Tuning a nanobody against a Parabacteroides monooxygenase family protein

The target is a monooxygenase family protein from Parabacteroides, possibly just one domain of it. The site is a helical surface mixing charged, polar and hydrophobic side chains. Every structure and binding change here is a computer prediction, not an observation.

Target sequence: MKKHFCQTALLSVVFLLFNHPLSIAEEADRLVIITAKLFVKDEYKEAFKQRVQPLIEATRKEEGCLRYEFYQDASDPTIFFFYEVYKNPEAQTFHGRQTYLEEFKQDRKVMLKQPPVTTIYDATQRK

Starting nanobody: QVQLQESGGGLVQPGGSLRLSCAASGTIRSFSIMGWYRQAPGKERELVASIVGTRYTKYAESVEGRFTISRDNVKNTLYLQMNSLKPEDTAMYYCRDESRDSWGQGTQVTVSS

Modelled complex:
Amino acid sequence: MKKHFCQTALLSVVFLLFNHPLSIAEEADRLVIITAKLFVKDEYKEAFKQRVQPLIEATRKEEGCLRYEFYQDASDPTIFFFYEVYKNPEAQTFHGRQTYLEEFKQDRKVMLKQPPVTTIYDATQRK
Amino acid sequence: QVQLQESGGGLVQPGGSLRLSCAASGTIRSFSIMGWYRQAPGKERELVASIVGTRYTKYAESVEGRFTISRDNVKNTLYLQMNSLKPEDTAMYYCRDESRDSWGQGTQVTVSS
């Protein structure tokens, strides 16, 4: 059997949370959602899209990564957005210490015209 | 640490060609940003060309059409092919790993009649 895909793990985790006592599991099963808005120099916008691909591929293989989506703004092609969902805080911490993320952060510094705007949410999926 | 060493500089007549090489002592990552810079006497160091991966290239306006940056990730080597050289191309040329902010020691290119 192949490793879990990010999307498959999400469905399993949500279902289990719904059917278990909540007092302890709620804290351990609270999702972490990260949004990051990136402002890329115009000359690097196409190279940035290429550079992101191996990061996306590696992150989606993390057992605790439930979603890892990358978008480009429809009106301003120099603006990009990450939407990330981790199954719990430990999964987000695991992602945060990966060498491929560290290398991406080094590479992106040259391409960005300003620091990313990042927001982190603790969340529970409704239903 | 990555150590970078340029080679291939020298004296050439106007209209001539040179190919610069930059060998890295450590692994250059496949998607790292690499660049060639130059510094003429009395001037600030300027970007000549950069490359991301093997195909996303950028050139200074003064060299576009005449210079070509390329890289060989198997040989861990960055190249700058310089054609139709002009006296104003005379400078010390530096290889840089942009991601690590690592510089080579430079190789002199002199274009004179």

Numbering runs sequentially along each chain, with no antibody scheme. On the target, the site comprises Glu43, Tyr44, Glu46, Ala47, Gln50, Arg51 and Pro54, plus Glu103, Gln106, Asp107, Val110 and Met111. Mutations are always in the nanobody, and each candidate is compared with the working design, the best so far. The starting nanobody cannot be placed reliably on the target, so its contacts are unknown.

The first candidate is Val52Ile, adding one carbon to a branched CDR2 side chain. Predicted binding seems weaker than for the working design. The placement stays uncertain, so no contact explains the drop.

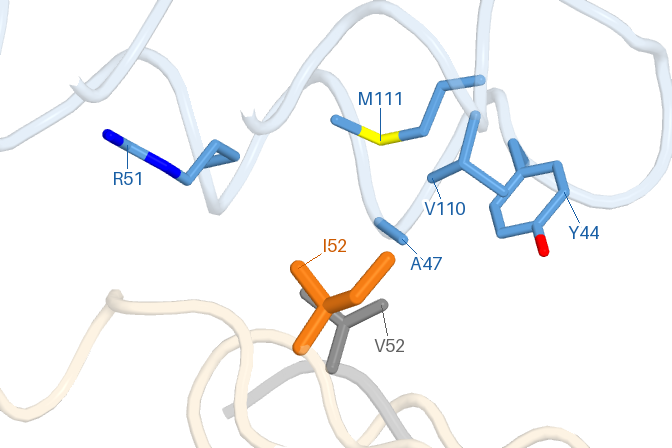
Val52Ile with target Tyr44, Ala47 and Met111, showing the old side chain in gray, the new in orange and target residues in blue. Here and below, any dashes link polar atoms that lie close in one sampled model; some don't hold up in repeat predictions, and the text doesn't count them.

Next, Tyr56Gln and Lys58Asn replace a ring and a positive charge in CDR2 with neutral amides. The computed outcome is negative for binding. With no dependable pose, I can't say which mutation matters.

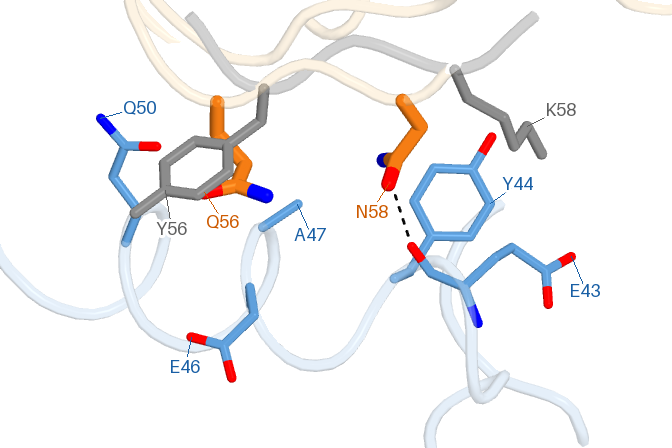
Tyr56Gln and Lys58Asn with target Glu43, Glu46, Ala47 and Gln50.

Val52Trp and Ser99Arg put much larger side chains into CDR2 and CDR3. My read of the prediction is a probable loss in affinity. The added bulk brings no defined interface.

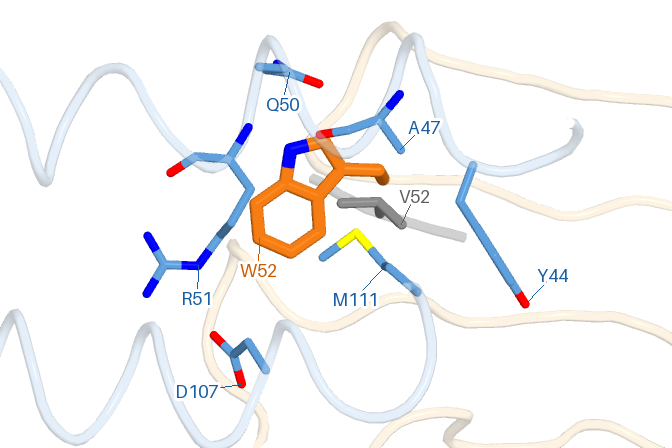
Val52Trp with target Tyr44, Ala47, Arg51 and Met111.

Arg29Asn removes a CDR1 charge, while Ser99Tyr adds a CDR3 ring. In the model, the pair likely disfavors complex formation. Again there are no trustworthy contacts to interpret.

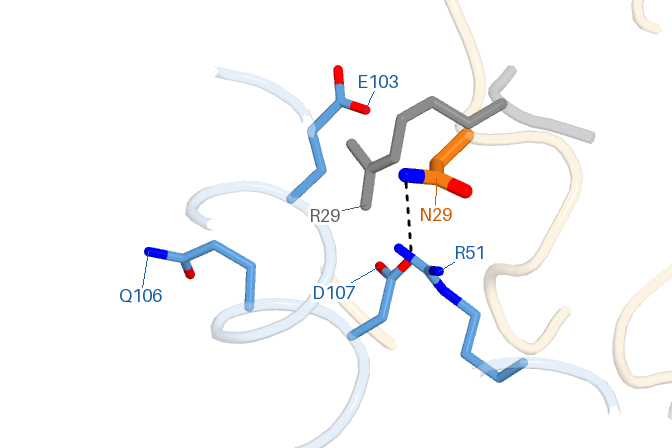
Arg29Asn with target Arg51, Glu103, Gln106 and Asp107.

Arg29Ser and Ile33Val shorten CDR1 side chains, here alongside Val52Ile. Predicted binding seems level with the working design, and the pose remains unresolved. Since Val52Ile alone does worse, the CDR1 pair may be offsetting it. The starting sequence stays.

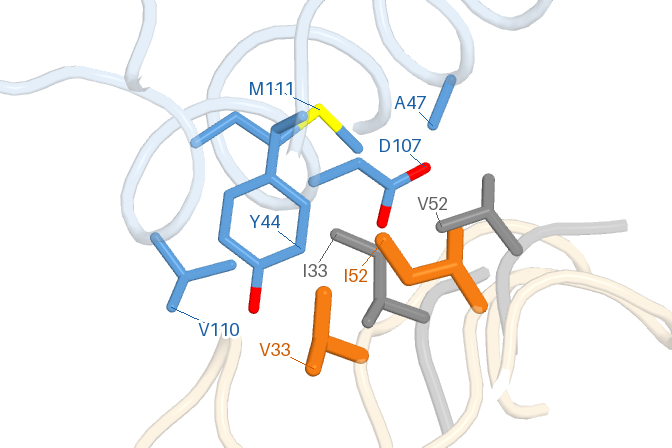
Val52Ile and Ile33Val with target Tyr44, Ala47, Val110 and Met111.

Ser32Gly removes a small CDR1 side chain entirely. The computed outcome is positive for binding, and this becomes the working design. The nanobody now has a credible pose, with Gly32 just grazing target Asp107. So light a contact hardly explains the gain; perhaps losing the hydroxyl makes room, or glycine lets the loop bend differently.

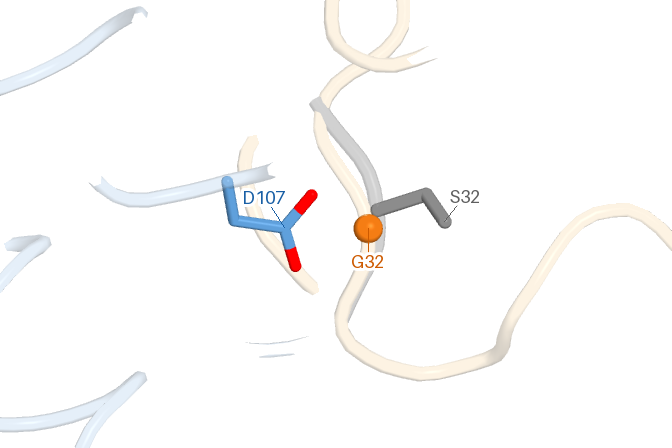
Ser32Gly with target Asp107.

The next candidate combines Gly32Ala, Ser50Trp and Tyr56Phe. Beforehand, Gly32 grazes target Asp107, Ser50 brushes Tyr44, and Tyr56 rests against Glu46 and Ala47. I read the prediction as a probable loss in affinity. The pose becomes uncertain, and the three mutations can't be judged separately.

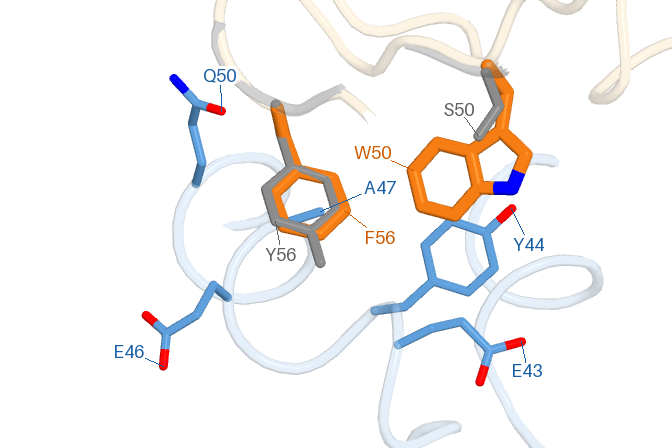
Tyr56Phe and Ser50Trp overlaid near target Tyr44, Glu46 and Ala47.

Now take Arg55Ser, Glu98Trp and Ser99Leu. Arg55 lightly meets target Gln50, Glu98 lies against Val110, and Ser99 sits by Gln106 while hydrogen-bonding to Asp107. This set is predicted to disfavor complex formation. No reliable pose survives. Leucine's side chain cannot hydrogen-bond as serine's can, which is one plausible cost.

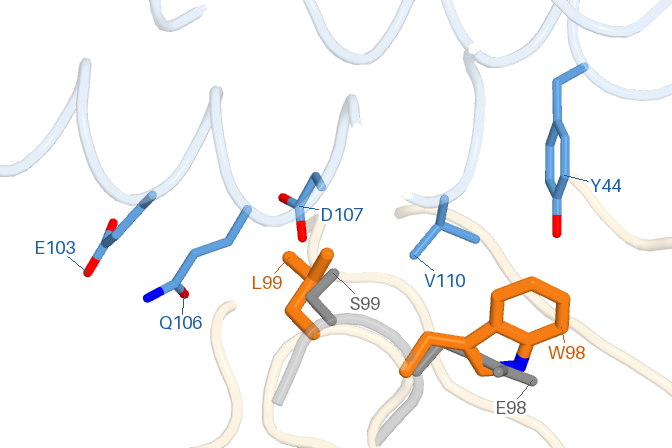
Ser99Leu and Glu98Trp overlaid near target Gln106, Asp107 and Val110.

Arg29Pro, Ile33Leu and Tyr56Arg come next. Arg29 forms a salt bridge with target Asp107 and touches Glu103, but also lies near the like-charged Arg51. Ile33 contacts Asp107, Val110 and Met111, and Tyr56 covers Glu46 and Ala47. Predicted binding seems far weaker than for the working design. The model can no longer place the nanobody. Proline may distort CDR1, and the other mutations may spoil the fit against both helices.

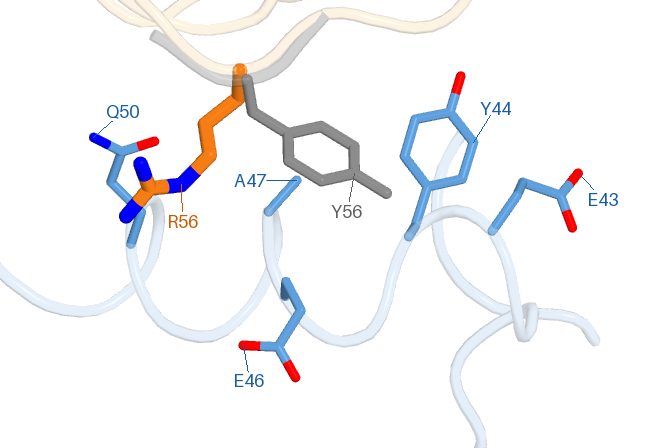
Tyr56Arg overlaid near target Glu43, Glu46, Ala47 and Gln50.

Arg29Lys and Ser99Asp alter the nanobody's salt-bridge and hydrogen-bond partners for target Asp107. The computed outcome is strongly negative for binding, with no settled pose. Lysine keeps the positive charge, so I suspect Asp99, which would put a carboxylate beside Asp107, though it isn't tested alone.

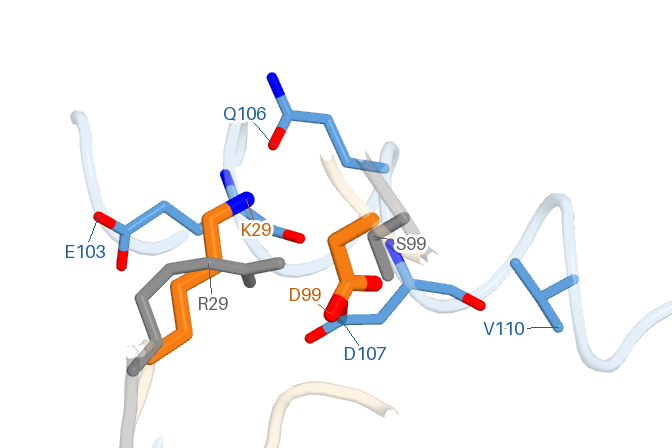
Ser99Asp and Arg29Lys overlaid near target Glu103, Gln106 and Asp107.

Ser50Trp and Tyr56Phe return, this time with Glu98Met. The old residues brush target Tyr44, lie on Glu46 and Ala47, and touch Val110, respectively. My read of the model is a probable gain in affinity, so all three are carried forward.

The pose shifts. Trp50 lies across target Glu46, Ala47 and Gln50, Phe56 meets Gln50, and Met98 rests on Tyr44 with a backbone hydrogen bond to it. Nanobody Arg29 escapes target Arg51 and hydrogen-bonds to Gln106, while Ile33 trades Asp107 and Val110 for Ala47. Burying more surface and dropping a negative charge near an acidic site could both help. The same aromatic pair does worse with Gly32Ala and Glu98 present, so its surroundings evidently matter.

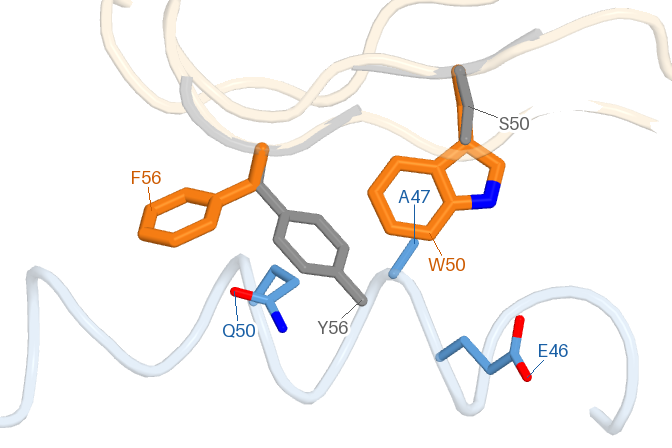
Tyr56Phe and Ser50Trp overlaid near target Glu46, Ala47 and Gln50.

Arg29Ser and Ile33Val are now tried as a pair. Arg29 currently touches target Glu103, hydrogen-bonds to Gln106 and salt-bridges to Asp107, while Ile33 contacts Ala47, Arg51 and Met111. The pair is predicted to favor complex formation, and it joins the working design.

The pose moves again. Ser29 hydrogen-bonds to target Asp107, and Val33 nestles against Tyr44, Val110 and Met111. In CDR2, Trp50 leaves Glu46 and Ala47 for Tyr44, Phe56 takes over those vacated contacts, and Val52 loses Gln50. Shorter side chains may let the loops seat better, and the Arg29 salt bridge appears dispensable.

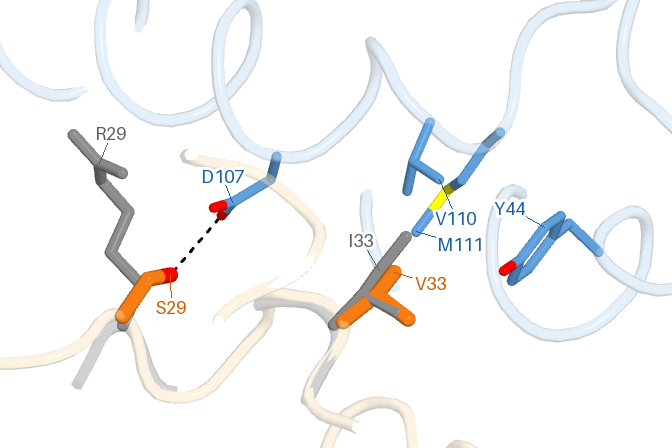
Ile33Val and Arg29Ser overlaid near target Tyr44, Asp107, Val110 and Met111.

Ser29Tyr and Gly32Tyr place rings where serine hydrogen-bonds to target Asp107 and glycine skims it. Predicted binding seems much weaker than for the working design. The pose is lost, plausibly because there is too little room here for both tyrosines.

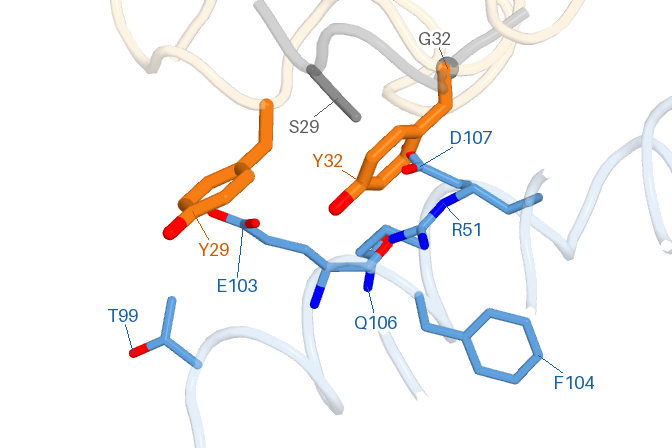
Gly32Tyr and Ser29Tyr overlaid near target Arg51, Glu103 and Asp107.

Another candidate carries Val33Tyr, Arg55His and Lys58Tyr. Val33 sits against target Tyr44, Val110 and Met111, Arg55 grazes Gln50, and Lys58 touches Glu43. The computed outcome is heavily negative for binding, and the placement turns unreliable. Tyrosine may overfill valine's niche, although removing positive charges near the target's glutamates could also contribute.

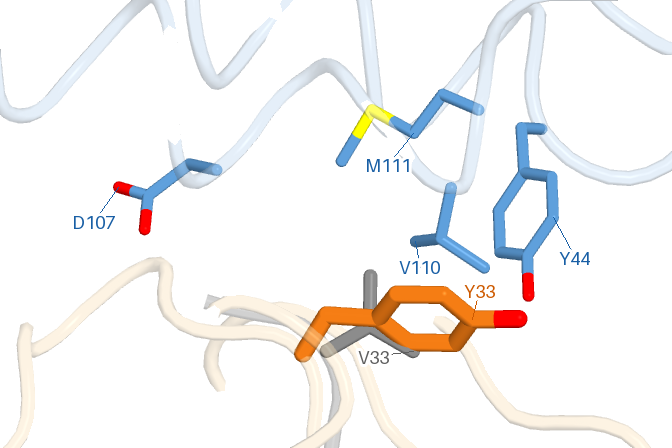
Val33Tyr overlaid near target Tyr44, Val110 and Met111.

Ser30Arg and Gly32Ala change a residue with no consistent target contact and one that only skims Asp107. I read the prediction as a large probable gain in affinity, and both are kept. Yet Arg30 finds no steady partner, and Ala32 still only grazes Asp107. The new contacts come from the unchanged Phe31 between them, which now reaches target Gln50 and Asp107. Alanine may steady the loop and arginine may complement the acidic surface from a distance, but neither is isolated. Gly32Ala also appears in an earlier weaker candidate, so it is no universal fix.

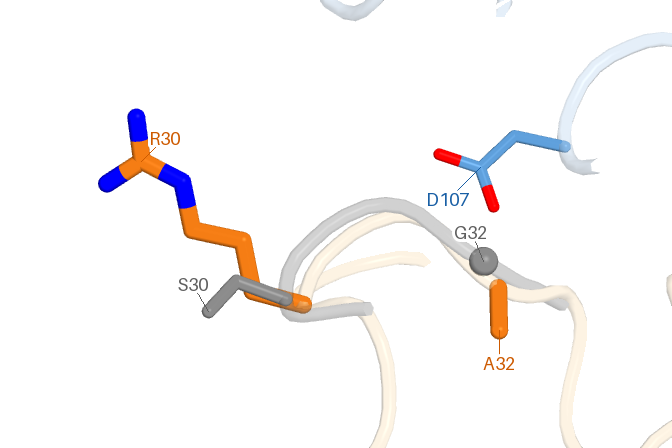
Gly32Ala and Ser30Arg with target Asp107.

Ser99Met replaces a serine that touches target Asp107 and hydrogen-bonds to its backbone. The model suggests this strongly disfavors complex formation. Met99 contacts Asp107 and Met111 in a different pose, without the hydrogen bond. A small hydroxyl seems more valuable here than extra hydrophobic contact, consistent with the weaker candidates containing Arg, Tyr, Leu or Asp at this position.

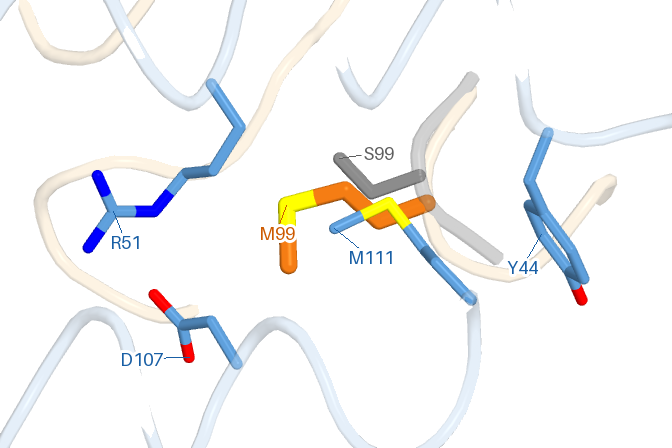
Ser99Met overlaid near target Asp107 and Met111.

The best design overall carries Arg29Ser, Ser30Arg, Ser32Ala, Ile33Val, Ser50Trp, Tyr56Phe and Glu98Met. It has a confidently modelled interface and is predicted to bind far better than the start.

Final nanobody: QVQLQESGGGLVQPGGSLRLSCAASGTISRFAVMGWYRQAPGKERELVAWIVGTRFTKYAESVEGRFTISRDNVKNTLYLQMNSLKPEDTAMYYCRDMSRDSWGQGTQVTVSS

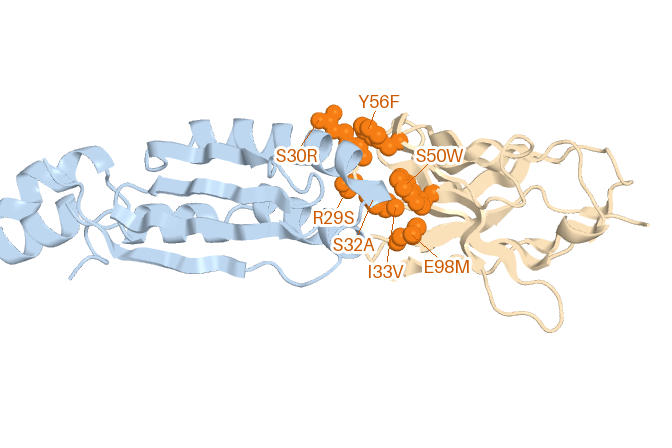
The final complex, with the target pale blue, the nanobody pale orange and side chains that differ from the start as orange spheres.

For this target, the predictions favor polar partners around Asp107. Nanobody Ser29 and Ser99 hydrogen-bond to it, and Arg100 forms a salt bridge with it while hydrogen-bonding to Gln106. Beside these, they favor modest hydrophobic side chains: Val33 against target Tyr44, Val110 and Met111, Val52 against Tyr44, Ala47 and Met111, and Met98 against Val110. Aromatic rings cover the rest, with Trp50 on target Glu43 and Tyr44, Phe56 on Glu46, Ala47 and Gln50, and Phe31 on Gln50, Arg51, Pro54 and Asp107.

The predictions also favor keeping nanobody position 32 as small as glycine or alanine, with the alanine gain coming alongside Arg30. They argue most directly against replacing Ser99 and, from the early unplaced candidates, against enlarging Val52. Rings at 29, 32 or 33, proline at 29 and a new acid facing target Asp107 also look worth avoiding, although that evidence comes from combined mutations.